# A nanobody against a CoA-binding domain-containing protein

The surface covered by this nanobody, on a CoA-binding domain-containing protein from Deferribacterales, was largely helical. Two helical stretches presented phenylalanine, isoleucine and methionine side chains among several lysines, and the adjoining loops carried acidic residues. Every structure and outcome described here reflects a prediction model's view of the interface, with no laboratory measurement behind it.

Target sequence: MITDDFLKKFLQEAKNIVIVGASNNPERASNGIMKFLMKKGYNCYPVNPNEEEVLGVKAYKSISDVPVTPDIVDVFRRSEFAPEIVKEAIKKGAKFIWLQEEVYSEEAKRLADEAGIPIVMDKCIFKEFMRLGMYAD

Starting nanobody sequence: EVQLVESGGGLVQPGRSLTLSCAASGFTFGDDLSGWYRQAPGKQRELVAAILIRLHVYADSVKGRFTISRDNAKNSIYLQMNSLRPEDTALYYCARNNFLTPMLTLVWGQGTQVTVSS

Here is the predicted structure of the unmutated complex.
Amino acid sequence: MITDDFLKKFLQEAKNIVIVGASNNPERASNGIMKFLMKKGYNCYPVNPNEEEVLGVKAYKSISDVPVTPDIVDVFRRSEFAPEIVKEAIKKGAKFIWLQEEVYSEEAKRLADEAGIPIVMDKCIFKEFMRLGMYAD
Amino acid sequence: EVQLVESGGGLVQPGRSLTLSCAASGFTFGDDLSGWYRQAPGKQRELVAAILIRLHVYADSVKGRFTISRDNAKNSIYLQMNSLRPEDTALYYCARNNFLTPMLTLVWGQGTQVTVSS
Repeated sequence: MITDDFLKKFLQEAKNIVIVGASNNPERASNGIMKFLMKKGYNCYPVNPNEEEVLGVKAYKSISDVPVTPDIVDVFRRSEFAPEIVKEAIKKGAKFIWLQEEVYSEEAKRLADEAGIPIVMDKCIFKEFMRLGMYAD
Repeated sequence: EVQLVESGGGLVQPGRSLTLSCAASGFTFGDDLSGWYRQAPGKQRELVAAILIRLHVYADSVKGRFTISRDNAKNSIYLQMNSLRPEDTALYYCARNNFLTPMLTLVWGQGTQVTVSS
């Protein structure tokens, strides 16, 4: 079970966040959340095979194309895609996997647990920042 | 200079409602982080509700009773507080991101007092 102390410390130390399902569409949660994370000082790496850029940042076609080892892989794709995305994140060396609100997969959890990688499911990373008191600095 | 002015506080009986307002002047930030925070005597300031784009977040203690909203045309945010309880008594602060800095920093209002007396 991931404790609040562990989560807060990890978020404070993380630098590189891969955003799977990043979007330029302001109606999508990934758009506002990527803006928020960039303002918090994170290096965000958008993954969207249909875009050249997201919010002015080079977009990558896949997790494997990202030029860094992710601290967090943050997933805004439908739950049926989560197991494959988690496999890619594990192969990339992700230190933490985050499945956003309404993204939930028992198979994805099993894969992350077997790999020893912390995973959060069905939670909004922005809401967790706010709940943990991490809303400014 | 960006200024935040809260209003709508007061003394109310338990079970009643209040609406807090926060008007911003200086610049308009329709999409950026804004929210309500409160501080009771002897306690740390805590999140009540926040809004980012269309994302709303609430403290567990107020879920289902309080509603945050934003009116970009008036450059204002609101907090509808229903079913008020004595433990909601606090100084309520509006805060929003200071767009004039490159980092996420909050500009705070002076606060409006809400007192719920039994």

Residues are numbered sequentially along each chain, without an antibody numbering scheme. At the start, binder residues Leu33 in CDR1 and Leu52, Leu55 and Val57 in CDR2 gathered around target Phe126. Leu104 in CDR3 lay against target Phe36, Lys39 and Lys40, and Asp32 in CDR1 formed a salt bridge with Lys39. From the framework, Tyr37 met target Tyr135 and Leu47 met target Met130. Each variant was made from, and compared with, the best design so far, called the working design.

## CDR2 beside the target's Pro26 loop

Ile53Asn, in CDR2, ranked better and became the working design. The isoleucine had rested against target Gly32, whereas the asparagine formed a hydrogen bond to the backbone of target Pro26. A side-chain amide can donate to an exposed loop carbonyl, so this spot probably suited a short, well-aimed polar group more than a hydrocarbon.

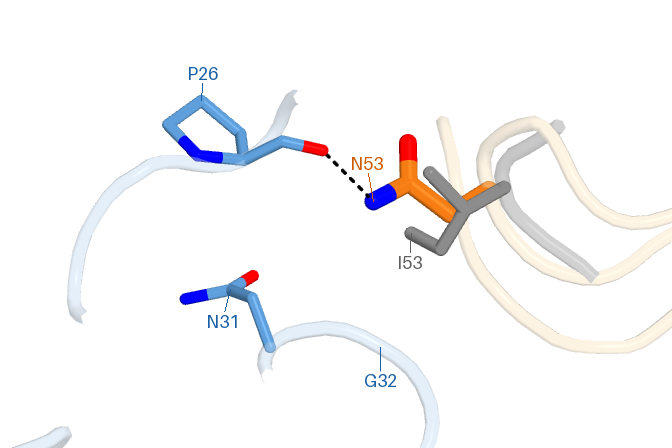
Ile53Asn is shown with the old side chain in gray, the new one in orange, and target Pro26, Asn31 and Gly32 in blue. Only one of the repeated predictions is pictured each time, with dashes for its possible hydrogen bonds; only those that persist from model to model count as bonds in the text.

## CDR3 and CDR2 across the helical face

Leu104Trp, in CDR3, was expected to reduce affinity greatly and was not kept. The leucine had nestled against target Phe36, Lys39, Lys40 and Ala136, while its backbone made hydrogen bonds with the backbones of Lys39 and Asp137. With tryptophan, the nanobody could not be placed reliably. The indole may have been too large to fit while the two main chains stayed so close.

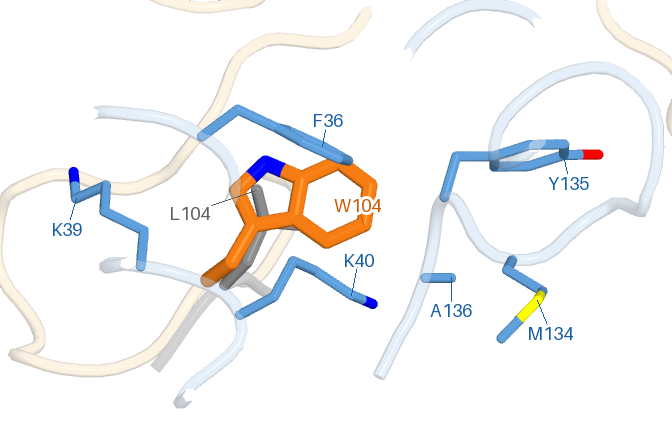
Leu104Trp is shown among target Phe36, Lys39, Lys40, Met134, Tyr135 and Ala136.

With Asn98Trp, also in CDR3, the modelled interface deteriorated sharply, and Asn98 stayed. The asparagine had only grazed target Lys39, yet the variant had no dependable binding pose. So slight a contact does not explain the result, although a bulky ring could have disturbed the shape of the loop.

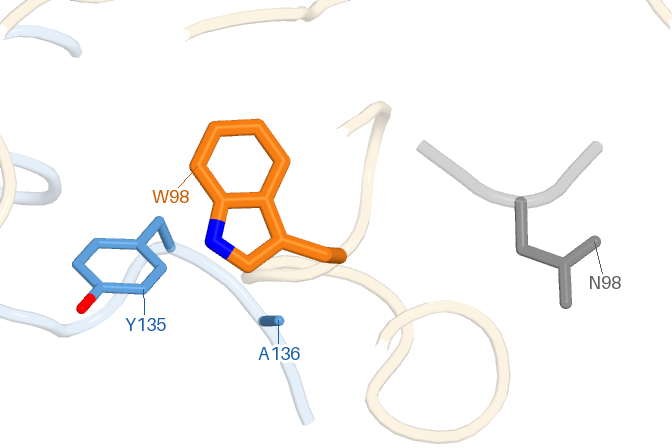
Asn98Trp, laid onto the earlier design's pose, is shown with target Tyr135 and Ala136.

Val57Tyr/Thr101Asp/Leu104Glu, spanning CDR2 and CDR3, ranked far worse and was set aside. Val57 had touched target Phe126, Lys127 and Met130; the tyrosine gave up Phe126 and reached Arg131. Neither new acidic residue held a steady contact, so Thr101's backbone hydrogen bond to target Lys39 disappeared along with all of Leu104's interactions.

The nanobody also shifted: its Leu47 gained target Tyr135 and its Phe99 gained Phe36 and Lys39, while its Met103 and Leu106 left Gly41 and Ala136, respectively. Placing a charge in the leucine's hydrophobic seat was a plausible cause, but the three effects could not be separated.

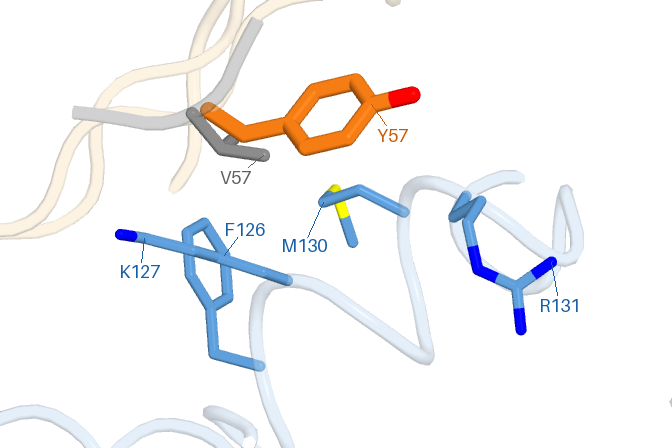
Val57Tyr is shown with target Phe126, Lys127, Met130 and Arg131.

## CDR1 and CDR2 around target Phe126

A large drop in affinity was predicted for Leu52Ile/His56Thr/Asn98Leu, which left the working design unchanged. Leu52 had bridged target Phe36 and Phe126, while His56 and Asn98 had only brushed target Lys127 and Lys39, respectively. No trustworthy pose emerged. Isoleucine branches closer to the backbone than leucine and might have fitted the rings poorly, though either accompanying replacement could have contributed.

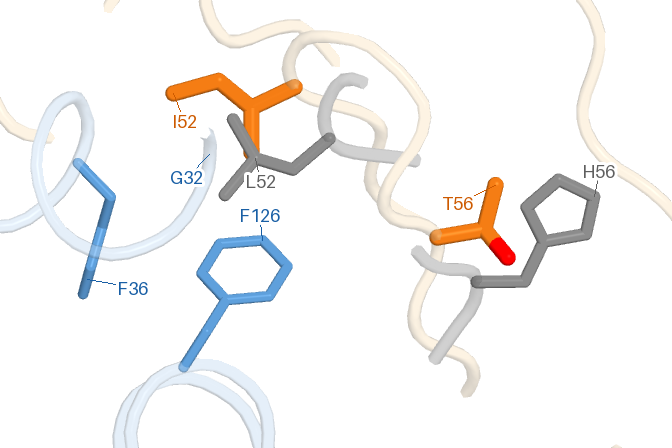
Leu52Ile and His56Thr are shown with target Gly32, Phe36 and Phe126.

Val57Thr improved the modelled interface and joined Asn53 in the working design. Threonine lay against the same target residues as valine: Phe126, Lys127 and Met130. The contacts therefore did not explain the gain. The two side chains have nearly the same shape, and a hydroxyl may simply have been more comfortable than a methyl beside a lysine.

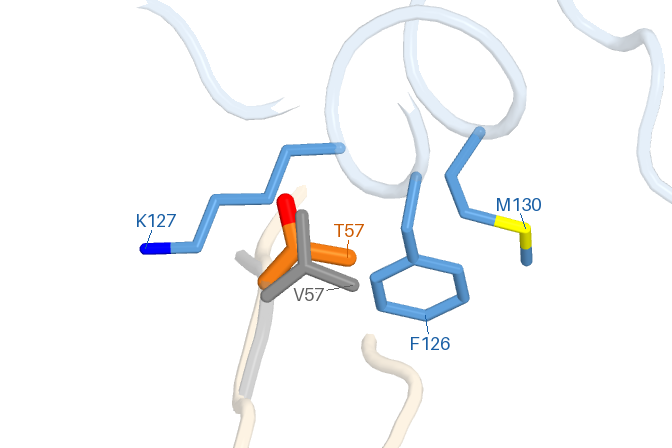
Val57Thr is shown against target Phe126, Lys127 and Met130.

Leu33Phe, in CDR1, ranked far worse, so the leucine was retained. In the working design it had pressed against target Phe126, but the phenylalanine variant could not be positioned with confidence. Both residues are hydrophobic, which suggests that the difficulty lay in fitting a larger, rigid ring among the side chains already surrounding Phe126.

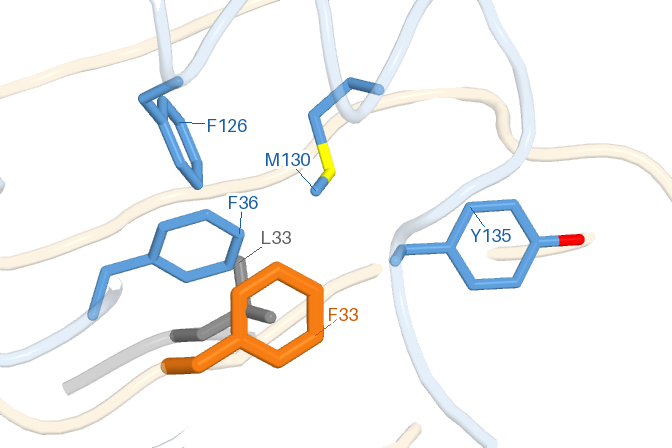
Leu33Phe is shown with target Phe36, Phe126, Met130 and Tyr135.

The CDR2 replacement Ala50Lys was expected to reduce affinity severely and was dropped. Alanine had made only glancing contact with target Phe126 and Met130, and with lysine the pose became uncertain. Light contact need not mean spare room: a long, charged side chain probably had neither space nor a partner beside this hydrophobic patch.

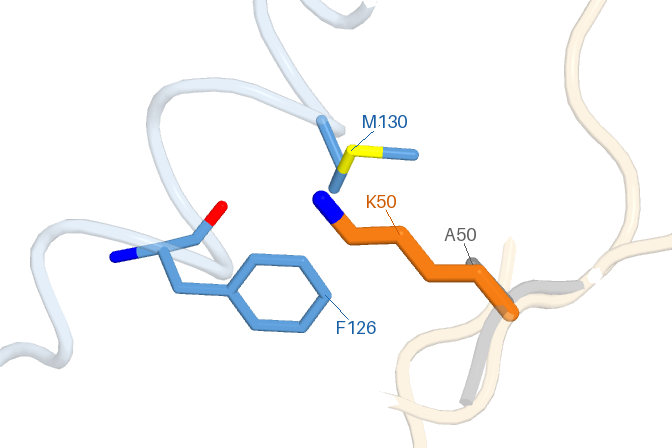
Ala50Lys, laid onto the earlier design's pose, is shown with target Phe126 and Met130.

## The target's Lys39 region and the surrounding rim

The modelled interface deteriorated markedly with Leu104Tyr, and the working design kept its leucine. Tyrosine still leaned on target Phe36, Lys39 and Lys40, but lost Ala136 and the main-chain hydrogen bonds with Lys39 and Asp137. Elsewhere, binder Leu33 gained target Met130 and binder Met103 lost target Gly41. As with tryptophan, an aromatic ring seemed too bulky to let the backbones meet.

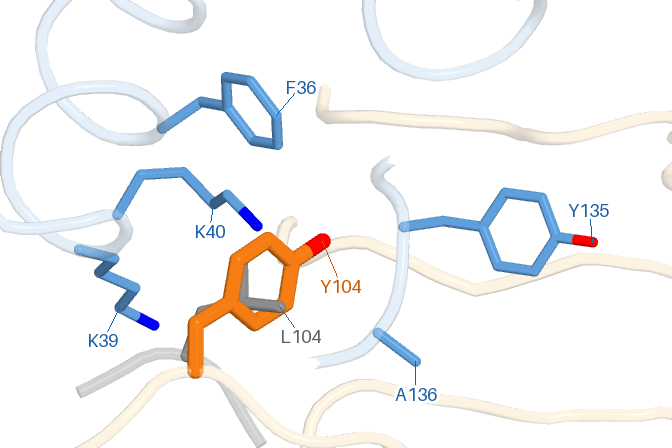
Leu104Tyr is shown among target Phe36, Lys39, Lys40, Tyr135 and Ala136.

Leu33Ile/Asn53Thr/Leu106Pro, with one replacement in each CDR, ranked far worse and was not carried forward. The original residues had contacted target Phe126, Pro26 and Ala136, respectively; the variant gave no reliable pose for comparison. Isoleucine could have altered the packing, threonine could have fallen short of the Pro26 backbone, and proline could have bent CDR3, but none was tested alone.

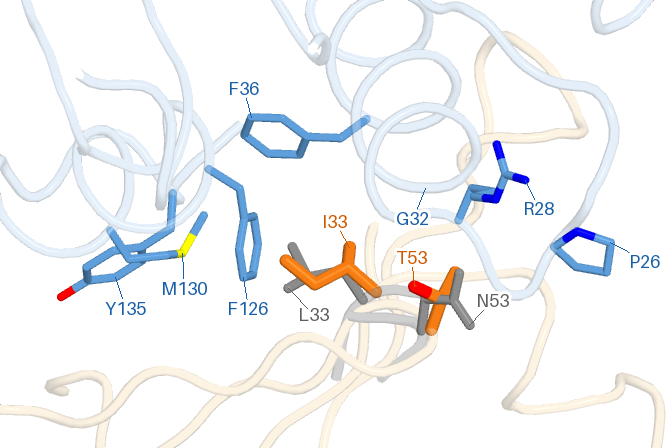
Leu33Ile and Asn53Thr are shown with target residues including Pro26, Gly32, Phe36 and Phe126.

Met103Arg, in CDR3, was expected to enhance affinity and entered the working design. Methionine had simply rested on target Gly41. Arginine kept that contact, donated a hydrogen bond to the backbone of target Lys40, and lay against target Asp137 in a salt bridge. Its long stem apparently stood in for methionine while its charged tip reached polar partners that methionine could not use.

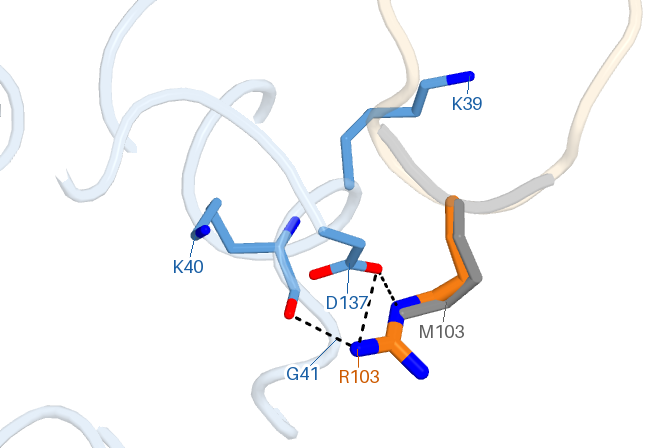
Met103Arg is shown with target Lys39, Lys40, Gly41 and Asp137.

With Asn53Tyr/Thr57Glu/Leu106Met, the modelled interface deteriorated greatly, and all three were discarded. Asn53 had bonded to the backbone of target Pro26, Thr57 had met Phe126, Lys127 and Met130, and Leu106 had touched Ala136. The variant's placement was unresolved. Losing the amide or bringing a charge against the hydrophobic patch could each have been costly, but no single replacement could be blamed.

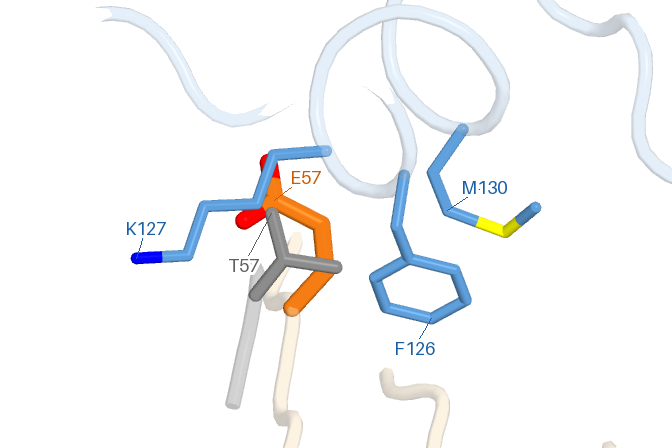
Thr57Glu is shown with target Phe126, Lys127 and Met130.

Pro102Trp, in CDR3, ranked worse, so proline remained. Both residues only skimmed target Lys39, and the differences lay nearby. Binder Asn98 lost a backbone hydrogen bond to Lys39 that it made in the working design, and binder Arg103 came away from target Gly41. Proline may have helped indirectly, by holding the loop in a shape that positioned its neighbours.

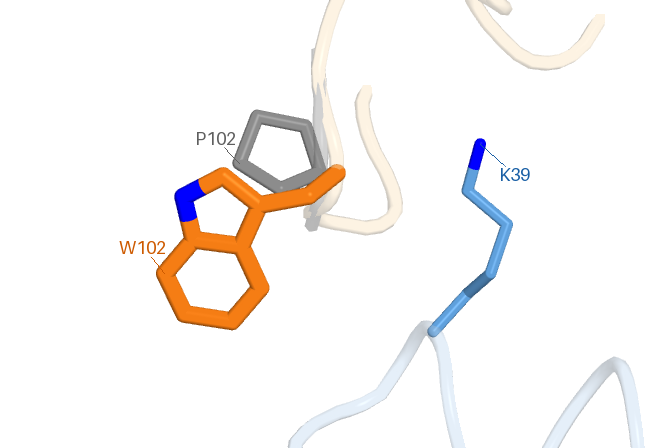
Pro102Trp is shown beside target Lys39.

For Leu104Gln, predicted affinity fell steeply, and the variant was rejected. Glutamine hydrogen-bonded to the backbone of target Lys39 and preserved both the Lys40 contact and the main-chain bond with Asp137, but no longer packed against Phe36, Lys39 or Ala136. Binder Asn98 and Thr101 lost their backbone bonds to Lys39, and binder Arg103 left Gly41.

A salt bridge from binder Asp32 to target Lys39 and contact between binder Leu106 and target Tyr135 did not compensate. Since glutamine is close to leucine in size, position 104 appeared to need hydrophobic character as well as modest bulk.

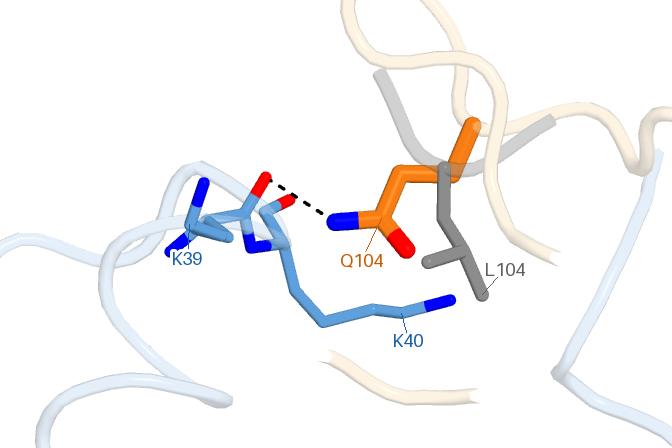
Leu104Gln is shown with target Lys39 and Lys40, with the old binder laid onto the new pose.

## Around target Lys127, Lys39 and Glu27

Leu55Ile/Asn97Glu/Phe99Pro improved the modelled interface, and all three passed into the working design. In CDR2, Ile55 kept leucine's contacts with target Ile33 and Phe126 and added Lys127. In CDR3, Glu97 formed a salt bridge with target Lys39, which asparagine had scarcely reached, while position 99 remained only marginally in contact with that lysine. Charge pairing, broader packing and a stiffer loop were all possible contributors, so the credit belonged to the set.

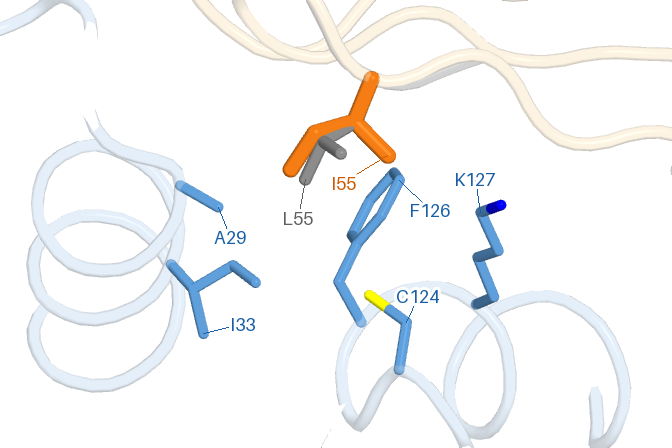
Leu55Ile is shown with target Ala29, Ile33, Cys124, Phe126 and Lys127.

Arg54Tyr, in CDR2, ranked about the same, and the working design kept arginine. A salt bridge with target Glu27 gave way to tyrosine packing against the same residue. Salt bridges open to water often contribute little, which may be why the ring was an adequate substitute.

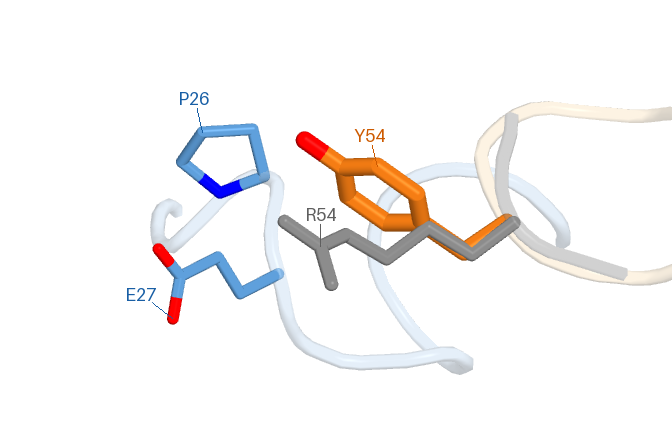
Arg54Tyr is shown with target Pro26 and Glu27.

## The whole interface

The best design overall carried Ile53Asn/Leu55Ile/Val57Thr/Asn97Glu/Phe99Pro/Met103Arg. It ranked far better than the start, and its interface was predicted with confidence.

Final nanobody sequence: EVQLVESGGGLVQPGRSLTLSCAASGFTFGDDLSGWYRQAPGKQRELVAAILNRIHTYADSVKGRFTISRDNAKNSIYLQMNSLRPEDTALYYCARENPLTPRLTLVWGQGTQVTVSS

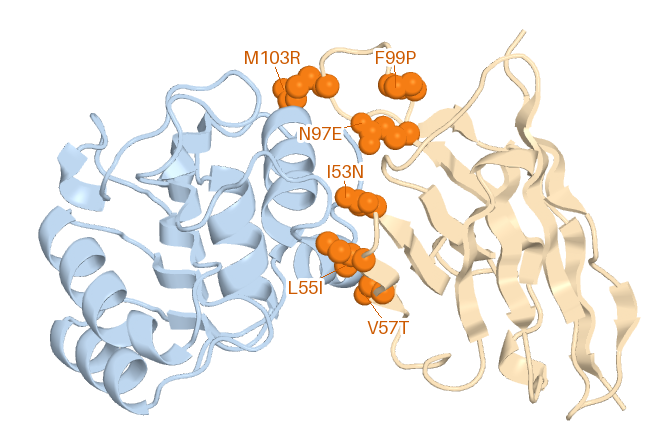
The final complex is shown with the target in pale blue, the binder in pale orange, and side chains that differ from the start as orange spheres.

The predictions favored a closely fitted aliphatic centre, with binder Leu33, Leu52 and Ile55 around target Phe126, and Leu104 against target Phe36 with its backbone paired to Lys39 and Asp137. Binder Tyr37, Leu47 and Leu106 extended this packing to target Tyr135, Met130 and Ala136. Around the centre, they favored polar side chains: asparagine at 53 for the target's Pro26 backbone, a compact threonine at 57, and arginine at 103 for target Asp137. Glutamate at 97, paired with target Lys39, was supported only together with Ile55 and Pro99, while position 54 accepted arginine or tyrosine.

The changes to avoid, by the same predictions, were aromatic or polar replacements for Leu104, phenylalanine at 33, lysine at 50, and tryptophan at 98 or 102. At those last three positions the modelled interface preferred the smaller original residues, even though their side chains made little contact with the target.